The target is the sensory rhodopsin transducer from Aromatoleum aromaticum.

Target sequence: MDPIGKRRWAIAEGYIPPSSPDASYELKSHEAACILNAGDRLAQIKITIFFTDREPAGPYLLTVPPRRTCHLRFDELDNPEPIPVNTPYSSVIESTVPVVVQHTRLDSRQAALALLTTIAYAD

Starting nanobody, numbered sequentially along the chain: QVQLVESGGGLVQPGGSLRLSCAASGFTVSKYLLAWFRQAPGKEREGVSWLSPNPNQRTYVDSVKDRFTISRHNANNTVYLQMNMLKPEDTAIYYCAALDPEAPFDDLEENYYWGQGTQVTVSS

The predicted pose of the binder on its target:
Amino acid sequence: MDPIGKRRWAIAEGYIPPSSPDASYELKSHEAACILNAGDRLAQIKITIFFTDREPAGPYLLTVPPRRTCHLRFDELDNPEPIPVNTPYSSVIESTVPVVVQHTRLDSRQAALALLTTIAYAD
Amino acid sequence: QVQLVESGGGLVQPGGSLRLSCAASGFTVSKYLLAWFRQAPGKEREGVSWLSPNPNQRTYVDSVKDRFTISRHNANNTVYLQMNMLKPEDTAIYYCAALDPEAPFDDLEENYYWGQGTQVTVSS
């Protein structure tokens, strides 16, 4: 009956590294939320970004269709405002239906490339 | 005052195309979650397509995927629905809708602003 996942998520880590000027899109430094909607209803998603020393940014609105995934790059959010680079942040991600959220970062400022990934916190 | 006015409906043969327009005033279309809904006779109103403000993501129910395209034109503050390969089951009143990003996040249709609707009829 209920699909896998939860409706309220947080990613306590967030940081967009400065991009390498010559990197292809796939190899540019970025931070992403990977959002899985394994259910049969459309997911409406709201993201709120929290900072160390200012009021939160958002809400950022998007959707994930039934039986689909979305790989959202945080550096591509710009409405209501872009998320600043070189700035620590955290995010809260809410969904109208259960989804699964995973966090990923690629840091490609050096040729060795650094990747990390974690599952987000579900409440 | 928020206002949404649909146009472009009409009678079309199966396999044909229509483009619906929705002129918006009182808000900026690029900042809202935009949607098209439809209501067939004797049925409940159902969502058809959504266009998120950021990223500029388009979403469709399976029954219209690859046939319908939602879009917006920011300079004239207008939302569109291009409908191709129309079928008799697409016959409905089509409504333009918009959700304020500050509205309560509870998936209730009462939080949307609604247009008056435009009739689309697909028949031989």
């Amino acid at each position: 009956m209920d699909p896998i996942g939860k409706r309220r998520w947080a990613i306590a880590e967030g940081y967009i590294p400065p991009s390498s000027p010559d990197a292809s899109y796939e190899l540019k430094s970025h931070e992403a939320a990977c959002i899985l909607n394994a259910g049969d209803r459309l997911a409406q998603i709201k993201i709120t970004i929290f900072f160390t020393d200012r009021e939160p940014a958002g809400p950022y609105l998007l959707t994930v269709p039934p039986r689909r995934t979305c790989h959202l790059r945080f550096d591509e959010l710009d409405n209501p405002e872009p998320i600043p680079v070189n700035t620590p942040y955290s995010s809260v991600i809410e969904s109208t239906v259960p989804v699964v959220v995973q966090h990923t970062r690629l840091d490609s400022r050096q040729a060795a490339l650094a990747l990390l990934t974690t599952i987000a916190y579900a409440d | 005052q928020v206002q949404l006015v649909e146009s472009g409906g009409g009678l079309v043969q199966p396999g044909g195309s229509l483009r619906l327009s929705c002129a918006a005033s009182g808000f900026t279309v690029s900042k809202y979650l935009l949607a098209w809904f439809r209501q067939a006779p004797g049925k409940e109103r159902e969502g058809v397509s959504w266009l998120s403000p950021n990223p500029n993501q388009r979403t469709y129910v399976d029954s219209v995927k690859d046939r319908f395209t939602i879009s917006r034109h920011n300079a004239n503050n207008t939302v569109y629905l291009q409908m191709n390969m129309l079928k008799p089951e697409d016959t409905a009143i089509y409504y333009c809708a918009a959700l304020d990003p500050e509205a309560p996040f509870d998936d209730l249709e009462e939080n949307y602003y609604w247009g008056q609707g435009t009739q689309v009829t697909v028949s031989s």

All structures here are computed rather than measured, and every verdict on binding is a prediction drawn from the modeled interface.

What does the mutation S52Q, in the nanobody's CDR2, do to binding?

Result: Predicted affinity decreases. In the parent sequence, the small Ser52 rests against Leu62, on a strand of the target. The mutant cannot be placed on the target reliably, so its contacts are unknown, but the longer glutamine may not fit where serine does.

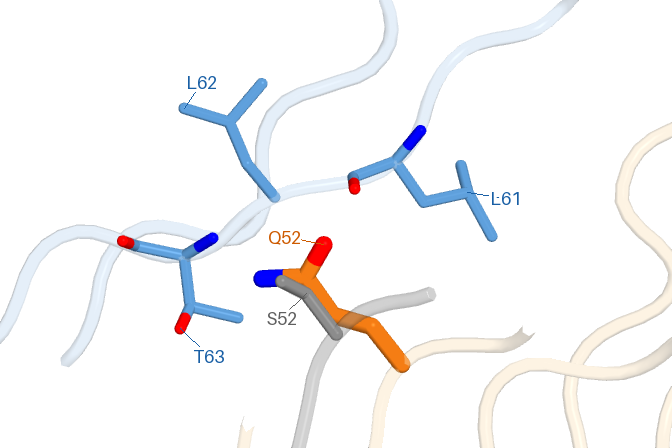
S52Q near target Leu61, Leu62 and Thr63, with the old side chain in gray, the new one in orange and target residues in blue. The close-ups each come from a single predicted structure, whose polar contacts are dashed; the text counts only contacts that most of the models share.

How does the nanobody respond to N54V, also in CDR2?

Result: Predicted affinity is about the same. Asn54 lies along the target loop of Leu77, Asp78 and Asn79, and hydrogen-bonds to the Asp78 backbone. Valine has no polar group for that bond but still touches Leu77 and Asn79. The bond appears dispensable, or else nonpolar contact makes up for it.

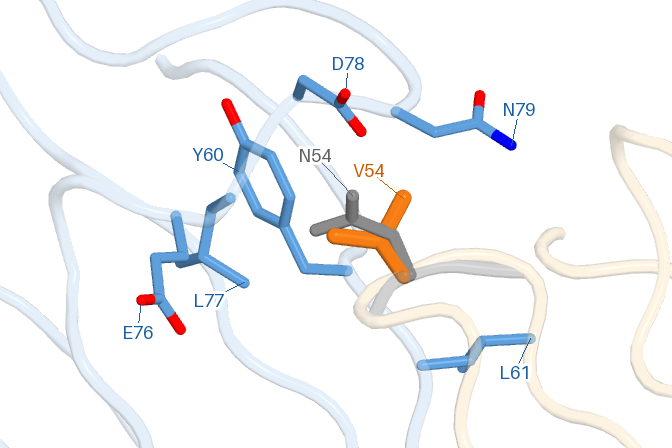
N54V beside the target stretch from Glu76 to Asn79.

What happens when N54E and P55A in CDR2 are combined with D107G in CDR3?

Result: The mutant is neither a better nor a poorer predicted binder. Glu54 stays against target Leu77 and hydrogen-bonds to the backbone of Asp78 and Asn79. Ala55 gives up proline's contact with target Leu72, and Gly107 only grazes target Thr96, where aspartate made firmer contact. These changes may each be minor, or they may cancel.

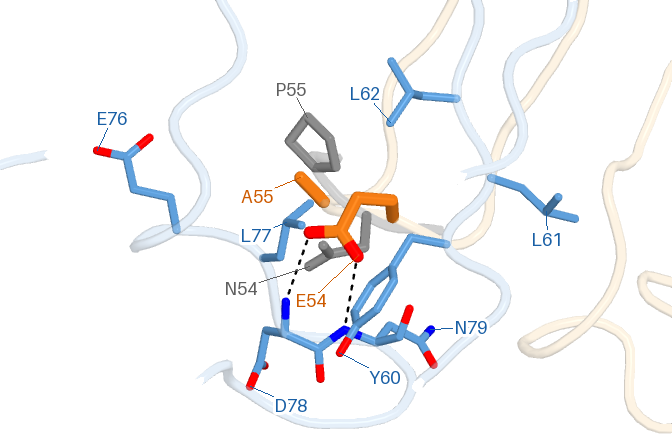
N54E and P55A with target residues including Leu62, Leu77, Asp78 and Asn79.

How does a lysine in CDR2, S52K, affect the complex?

Result: It is predicted to destabilize the complex severely. No trustworthy bound arrangement emerges to compare with serine's contact on target Leu62. Lysine is long and charged, so both crowding and the cost of burying a charge beside a leucine are plausible causes.

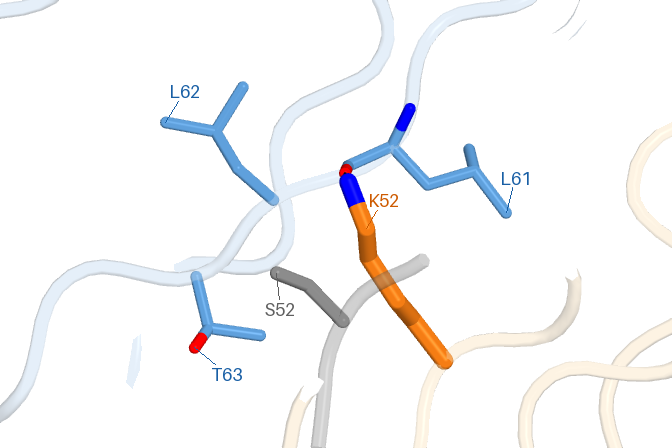
S52K next to target Leu61, Leu62 and Thr63.

What comes of placing an aromatic ring in CDR3 with L99F?

Result: Predicted affinity holds roughly steady. Leu99 only brushes target Gln44, and phenylalanine reaches Gln44 and Leu61 just as lightly. Elsewhere, binder Leu108 meets target Thr96, while binder Asn54 loses its close fit against target Asp78. Position 99 seems too peripheral for the extra bulk to matter.

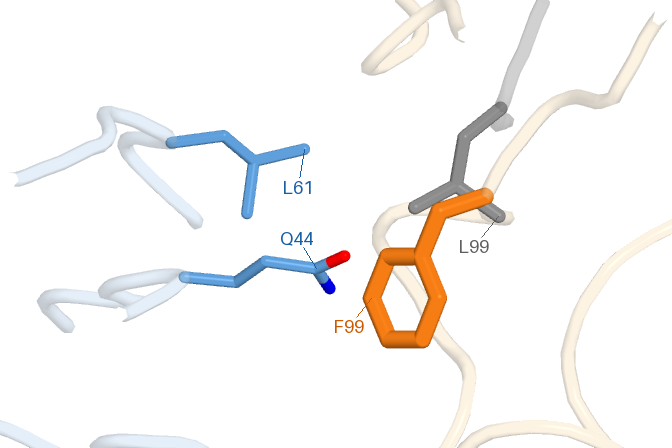
L99F with target Gln44 and Leu61.

How does a mutant with S30T in CDR1, S52L in CDR2 and E102I in CDR3 fare?

Result: It is a much poorer predicted binder. In the parent sequence, the Ser30 backbone hydrogen-bonds to target Asn79, Ser52 touches target Leu62, and Glu102 skims target Pro59. The mutant's position on the target is too uncertain to read. S52L is a reasonable suspect, given the other large residues tried there, but the three mutations cannot be separated.

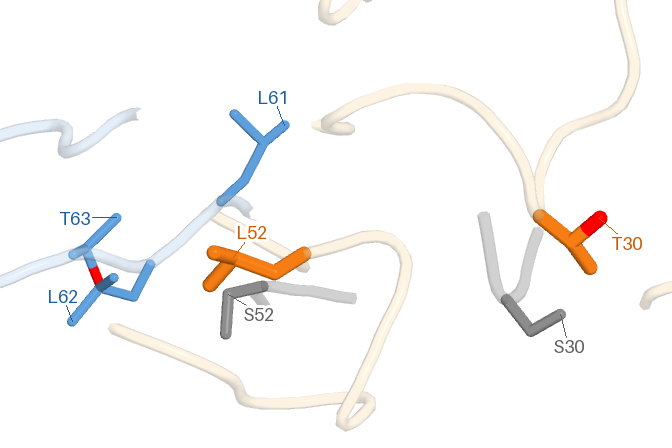
S52L and S30T, shown with target Leu61, Leu62 and Thr63.

What is the effect of K31N in CDR1?

Result: Predicted affinity hardly moves. Lys31 makes only glancing contact with target Asn79, whereas the shorter, neutral asparagine forms a hydrogen bond with it. A new hydrogen bond need not bring a gain, perhaps because both partners give up bonds to water in forming it.

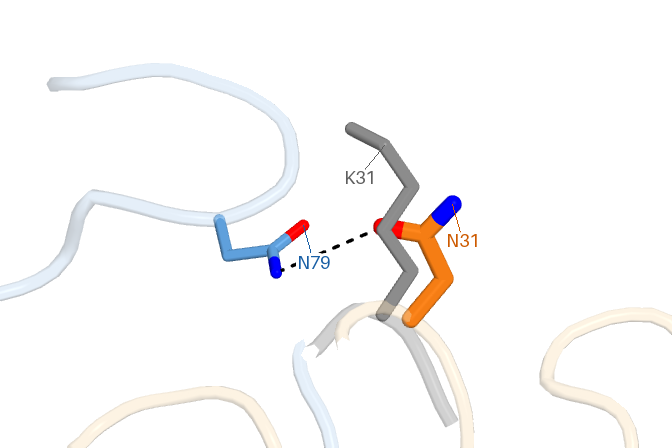
K31N beside target Asn79.

What if a CDR3 ring gives way to a branched side chain, as in F105I?

Result: The predicted stability of the complex is about unchanged. Phe105 spans the target strand of Gln44, Ile45 and Lys46 as well as Glu94, Ser95 and Thr96. Isoleucine retains only the latter group, and binder Asn54 eases away from target Asp78. In possible compensation, the backbone of binder Ala103 hydrogen-bonds to target Lys46, and binder Leu108 reaches target Thr96.

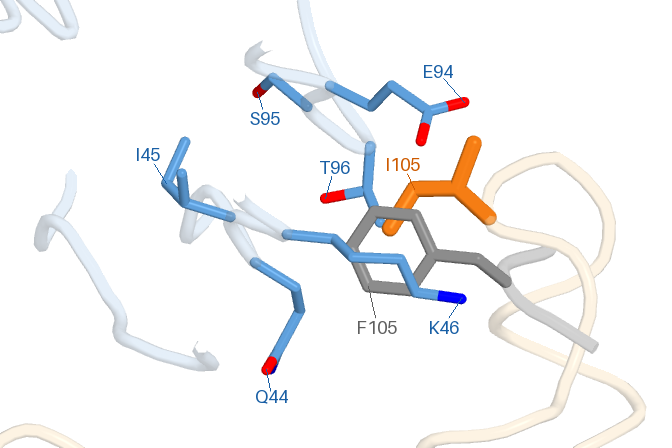
F105I with target residues Gln44 to Lys46 and Glu94 to Thr96.

How does T59L, in CDR2, change the prediction?

Result: The mutant is a poorer predicted binder. Thr59 does two jobs, nestling against target Leu42 and Pro65 while hydrogen-bonding to target Thr63. Leucine is larger and lacks the hydroxyl. Either difference could be responsible, since the mutant gives no dependable model of the complex.

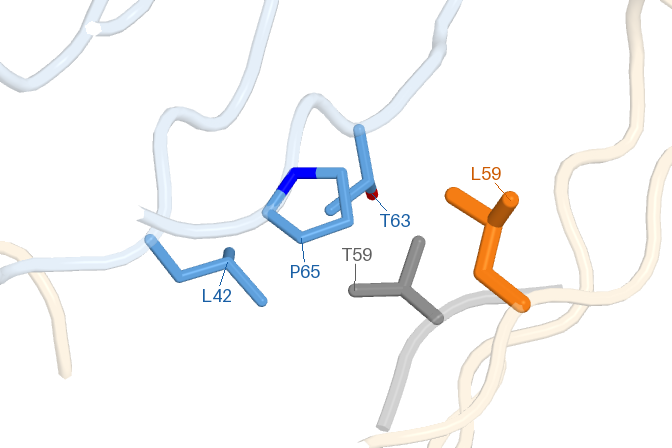
T59L among target Leu42, Thr63 and Pro65.

What does Y112L do, near the end of CDR3?

Result: Predicted affinity decreases. Tyr112 has only a faint contact with target Gln44, and the leucine mutant does not settle into a credible bound position. So light a contact does not explain the loss well. The tyrosine may also help support the shape of CDR3.

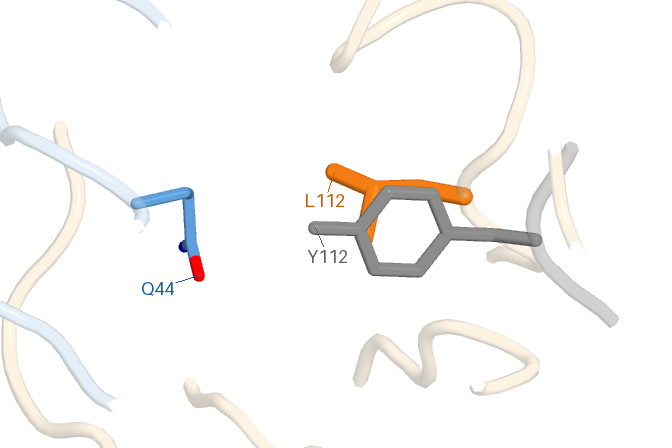
Y112L near target Gln44.

What happens with F105L in CDR3?

Result: Predicted affinity increases, and this mutant becomes the parent sequence. Leu105 touches target Lys46, Glu94 and Thr96, a narrower footprint than that of phenylalanine. The backbone of binder Ala103 hydrogen-bonds to target Lys46, and binder Leu108 lies against target Thr96.

Those two neighboring contacts also appear with isoleucine, so they cannot be the whole explanation. Leucine's shape may let the loop make them while keeping the side-chain contact with target Lys46 that isoleucine loses.

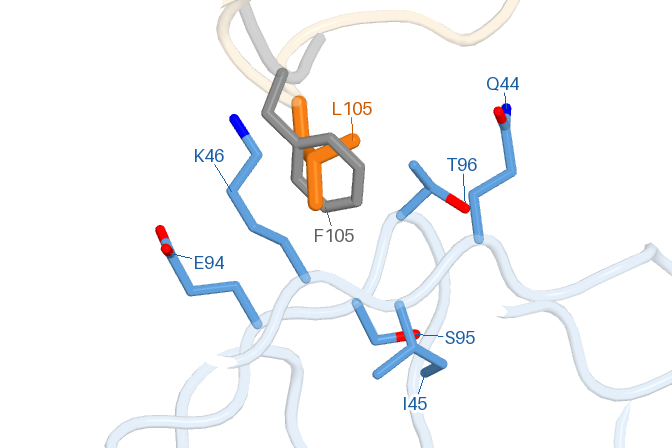
F105L with target residues including Gln44, Lys46, Glu94 and Thr96.

With Leu105 in place, how does P101S in CDR3 fare?

Result: The mutation is predicted to destabilize the complex. In the parent sequence, Pro101 sits against target Pro59 and Leu61, and its backbone hydrogen-bonds to target Lys46. Serine keeps only the Pro59 contact, and binder Pro55 also parts from target Leu72. The proline ring probably supplies both a nonpolar surface for Leu61 and the rigidity that aims the backbone at Lys46.

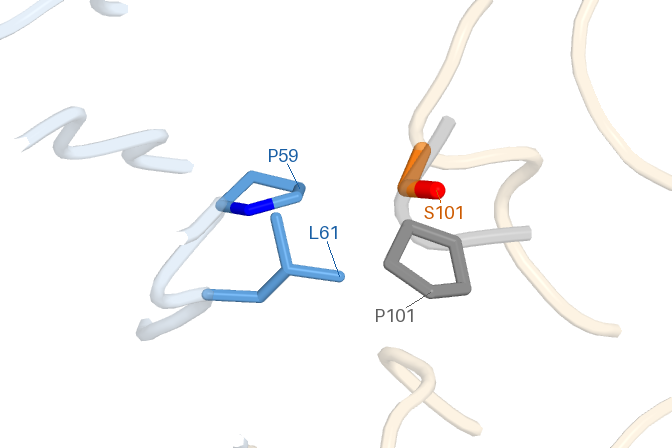
P101S beside target Pro59 and Leu61.

What follows from putting a small polar residue in CDR3 with Y112S?

Result: This mutant is a poorer predicted binder. In the current parent sequence, Tyr112 both leans on target Gln44 and hydrogen-bonds to it. The mutant's binding mode is unresolved. Serine offers a hydroxyl without the ring and leucine offers bulk without the hydroxyl, so the position may need tyrosine's particular reach and shape.

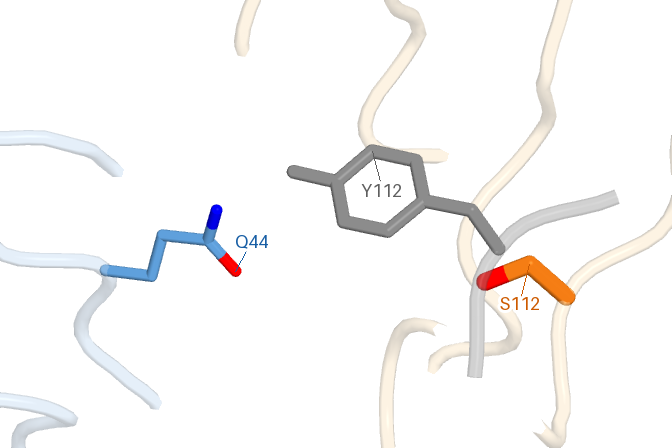
Y112S near target Gln44.

How do S52N in CDR2 and P101N and L105I in CDR3 act together?

Result: Predicted affinity decreases, and no reliable placement on the target is found. The mutations replace binder Ser52 at target Leu62, binder Pro101 at target Lys46, Pro59 and Leu61, and binder Leu105 at target Lys46, Glu94 and Thr96. Earlier mutants give grounds to suspect each of them, so none can be singled out.

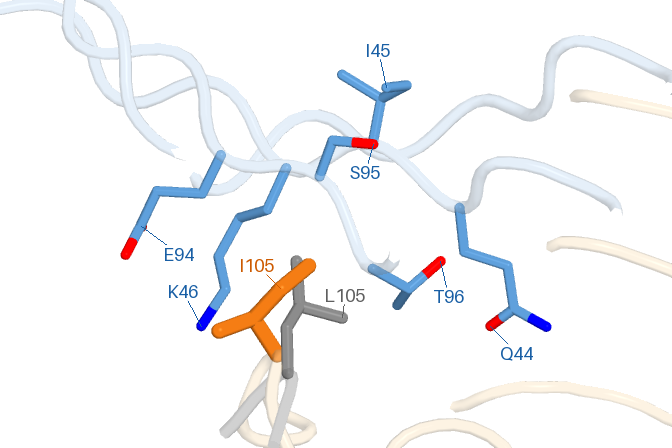
L105I with target residues Gln44 to Lys46 and Glu94 to Thr96.

What does shortening a CDR2 side chain with Q57N do?

Result: The mutation is predicted to stabilize the complex, and it joins F105L in the parent sequence. Gln57 hydrogen-bonds to both the side chain and the backbone of target Thr63. Asparagine keeps the backbone bond and trades the other for contact with target Leu62, while binder Pro53 gains contact with target Asn79. The shorter amide may let CDR2 sit more snugly along the target strand.

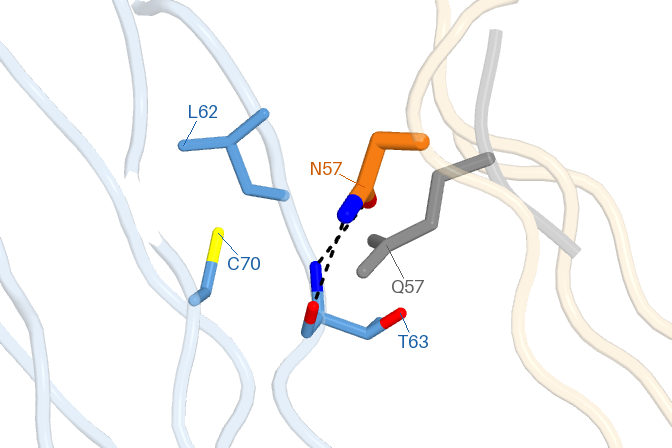
Q57N with target Leu62, Thr63 and Cys70.

What is the outcome of N57A and T59L in CDR2 together with Y112H in CDR3?

Result: Predicted affinity decreases sharply. Ala57 loses asparagine's hold on target Leu62 and the Thr63 backbone. Leu59 touches target Thr63 and Pro65, but without threonine's hydrogen bond or its contact with Leu42. His112 does not maintain tyrosine's bond to target Gln44.

Binder Pro53, Leu105 and Leu108 also lose contact with target Asn79, Lys46 and Gln44, respectively. Binder Glu109 gains a salt bridge with target Arg7 and a contact with Thr96, apparently too little to compensate. T59L is unfavorable by itself in an earlier mutant, but its share of this loss is unknown.

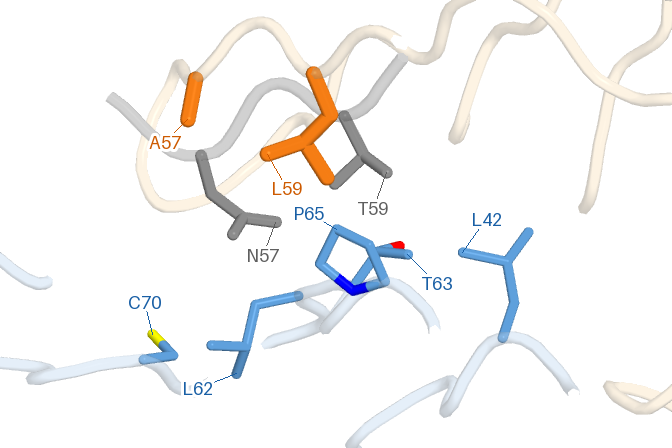
T59L and N57A with target residues including Leu42, Leu62, Thr63 and Pro65.

What happens when N56R in CDR2 accompanies D106T and E109Y in CDR3?

Result: The mutant is a better predicted binder, and all three mutations are kept. None of the original residues has a lasting contact with the target. The long, positive Arg56 reaches helical parts of the target, forming a salt bridge with Glu76 and a hydrogen bond with Tyr25. The Thr106 backbone hydrogen-bonds to target Gln44, and the Tyr109 ring rests against that same residue.

Around them, binder Glu102 settles onto target Pro59, and binder Leu105 gains target Gln44 and Ile45 while leaving Glu94. Binder Leu108 lets go of target Gln44 and Thr96. Bringing idle positions into the interface plausibly explains the gain, though no one mutation can be credited.

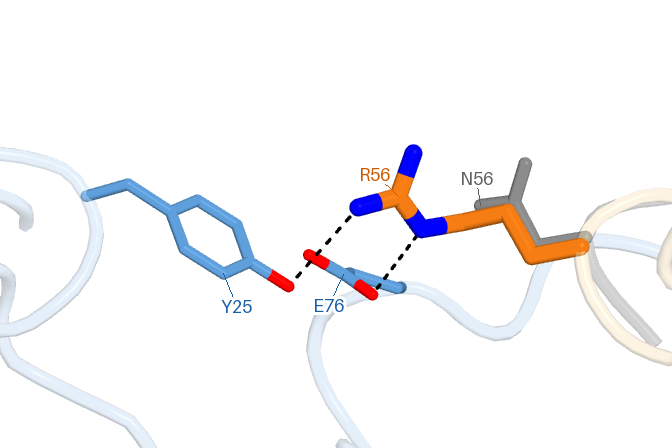
N56R with target Tyr25 and Glu76.

This mutant is the best design overall, carrying N56R, Q57N, F105L, D106T and E109Y. It is a far better predicted binder than the starting nanobody, although confidence in its modeled interface is only moderate.

Final sequence: QVQLVESGGGLVQPGGSLRLSCAASGFTVSKYLLAWFRQAPGKEREGVSWLSPNPRNRTYVDSVKDRFTISRHNANNTVYLQMNMLKPEDTAIYYCAALDPEAPLTDLYENYYWGQGTQVTVSS

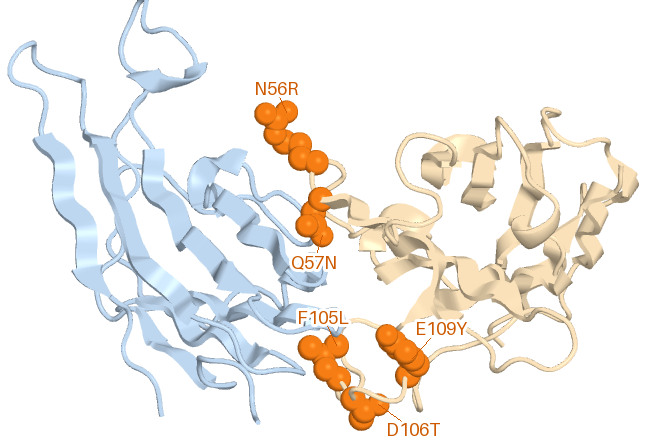
The final complex, with the target in pale blue, the nanobody in pale orange and the side chains that differ from the start as orange spheres.

The predictions favor a binder that engages two strands of this target. Along target Leu61, Leu62 and Thr63, they favor compact CDR2 side chains: a small serine at 52, asparagine at 57 to bond to the strand's backbone, and threonine at 59 for both its hydroxyl and its fit against target Leu42 and Pro65. Along target Gln44, Ile45 and Lys46, they favor a CDR3 with rigid proline at 101, leucine rather than phenylalanine or isoleucine at 105, and tyrosine at 112. Arg56, facing target Glu76 and Tyr25, is favored as part of a set with Thr106 and Tyr109 at target Gln44.

Binder positions 31, 54 and 99 tolerate the replacements tried, with no predicted gain. The changes to avoid, according to the predictions, are a larger side chain at 52, leucine at 59, and the loss of Pro101 or Tyr112. Overall they favor side chains sized to fit closely against these strands, even where that means giving up a hydrogen bond or a broader footprint.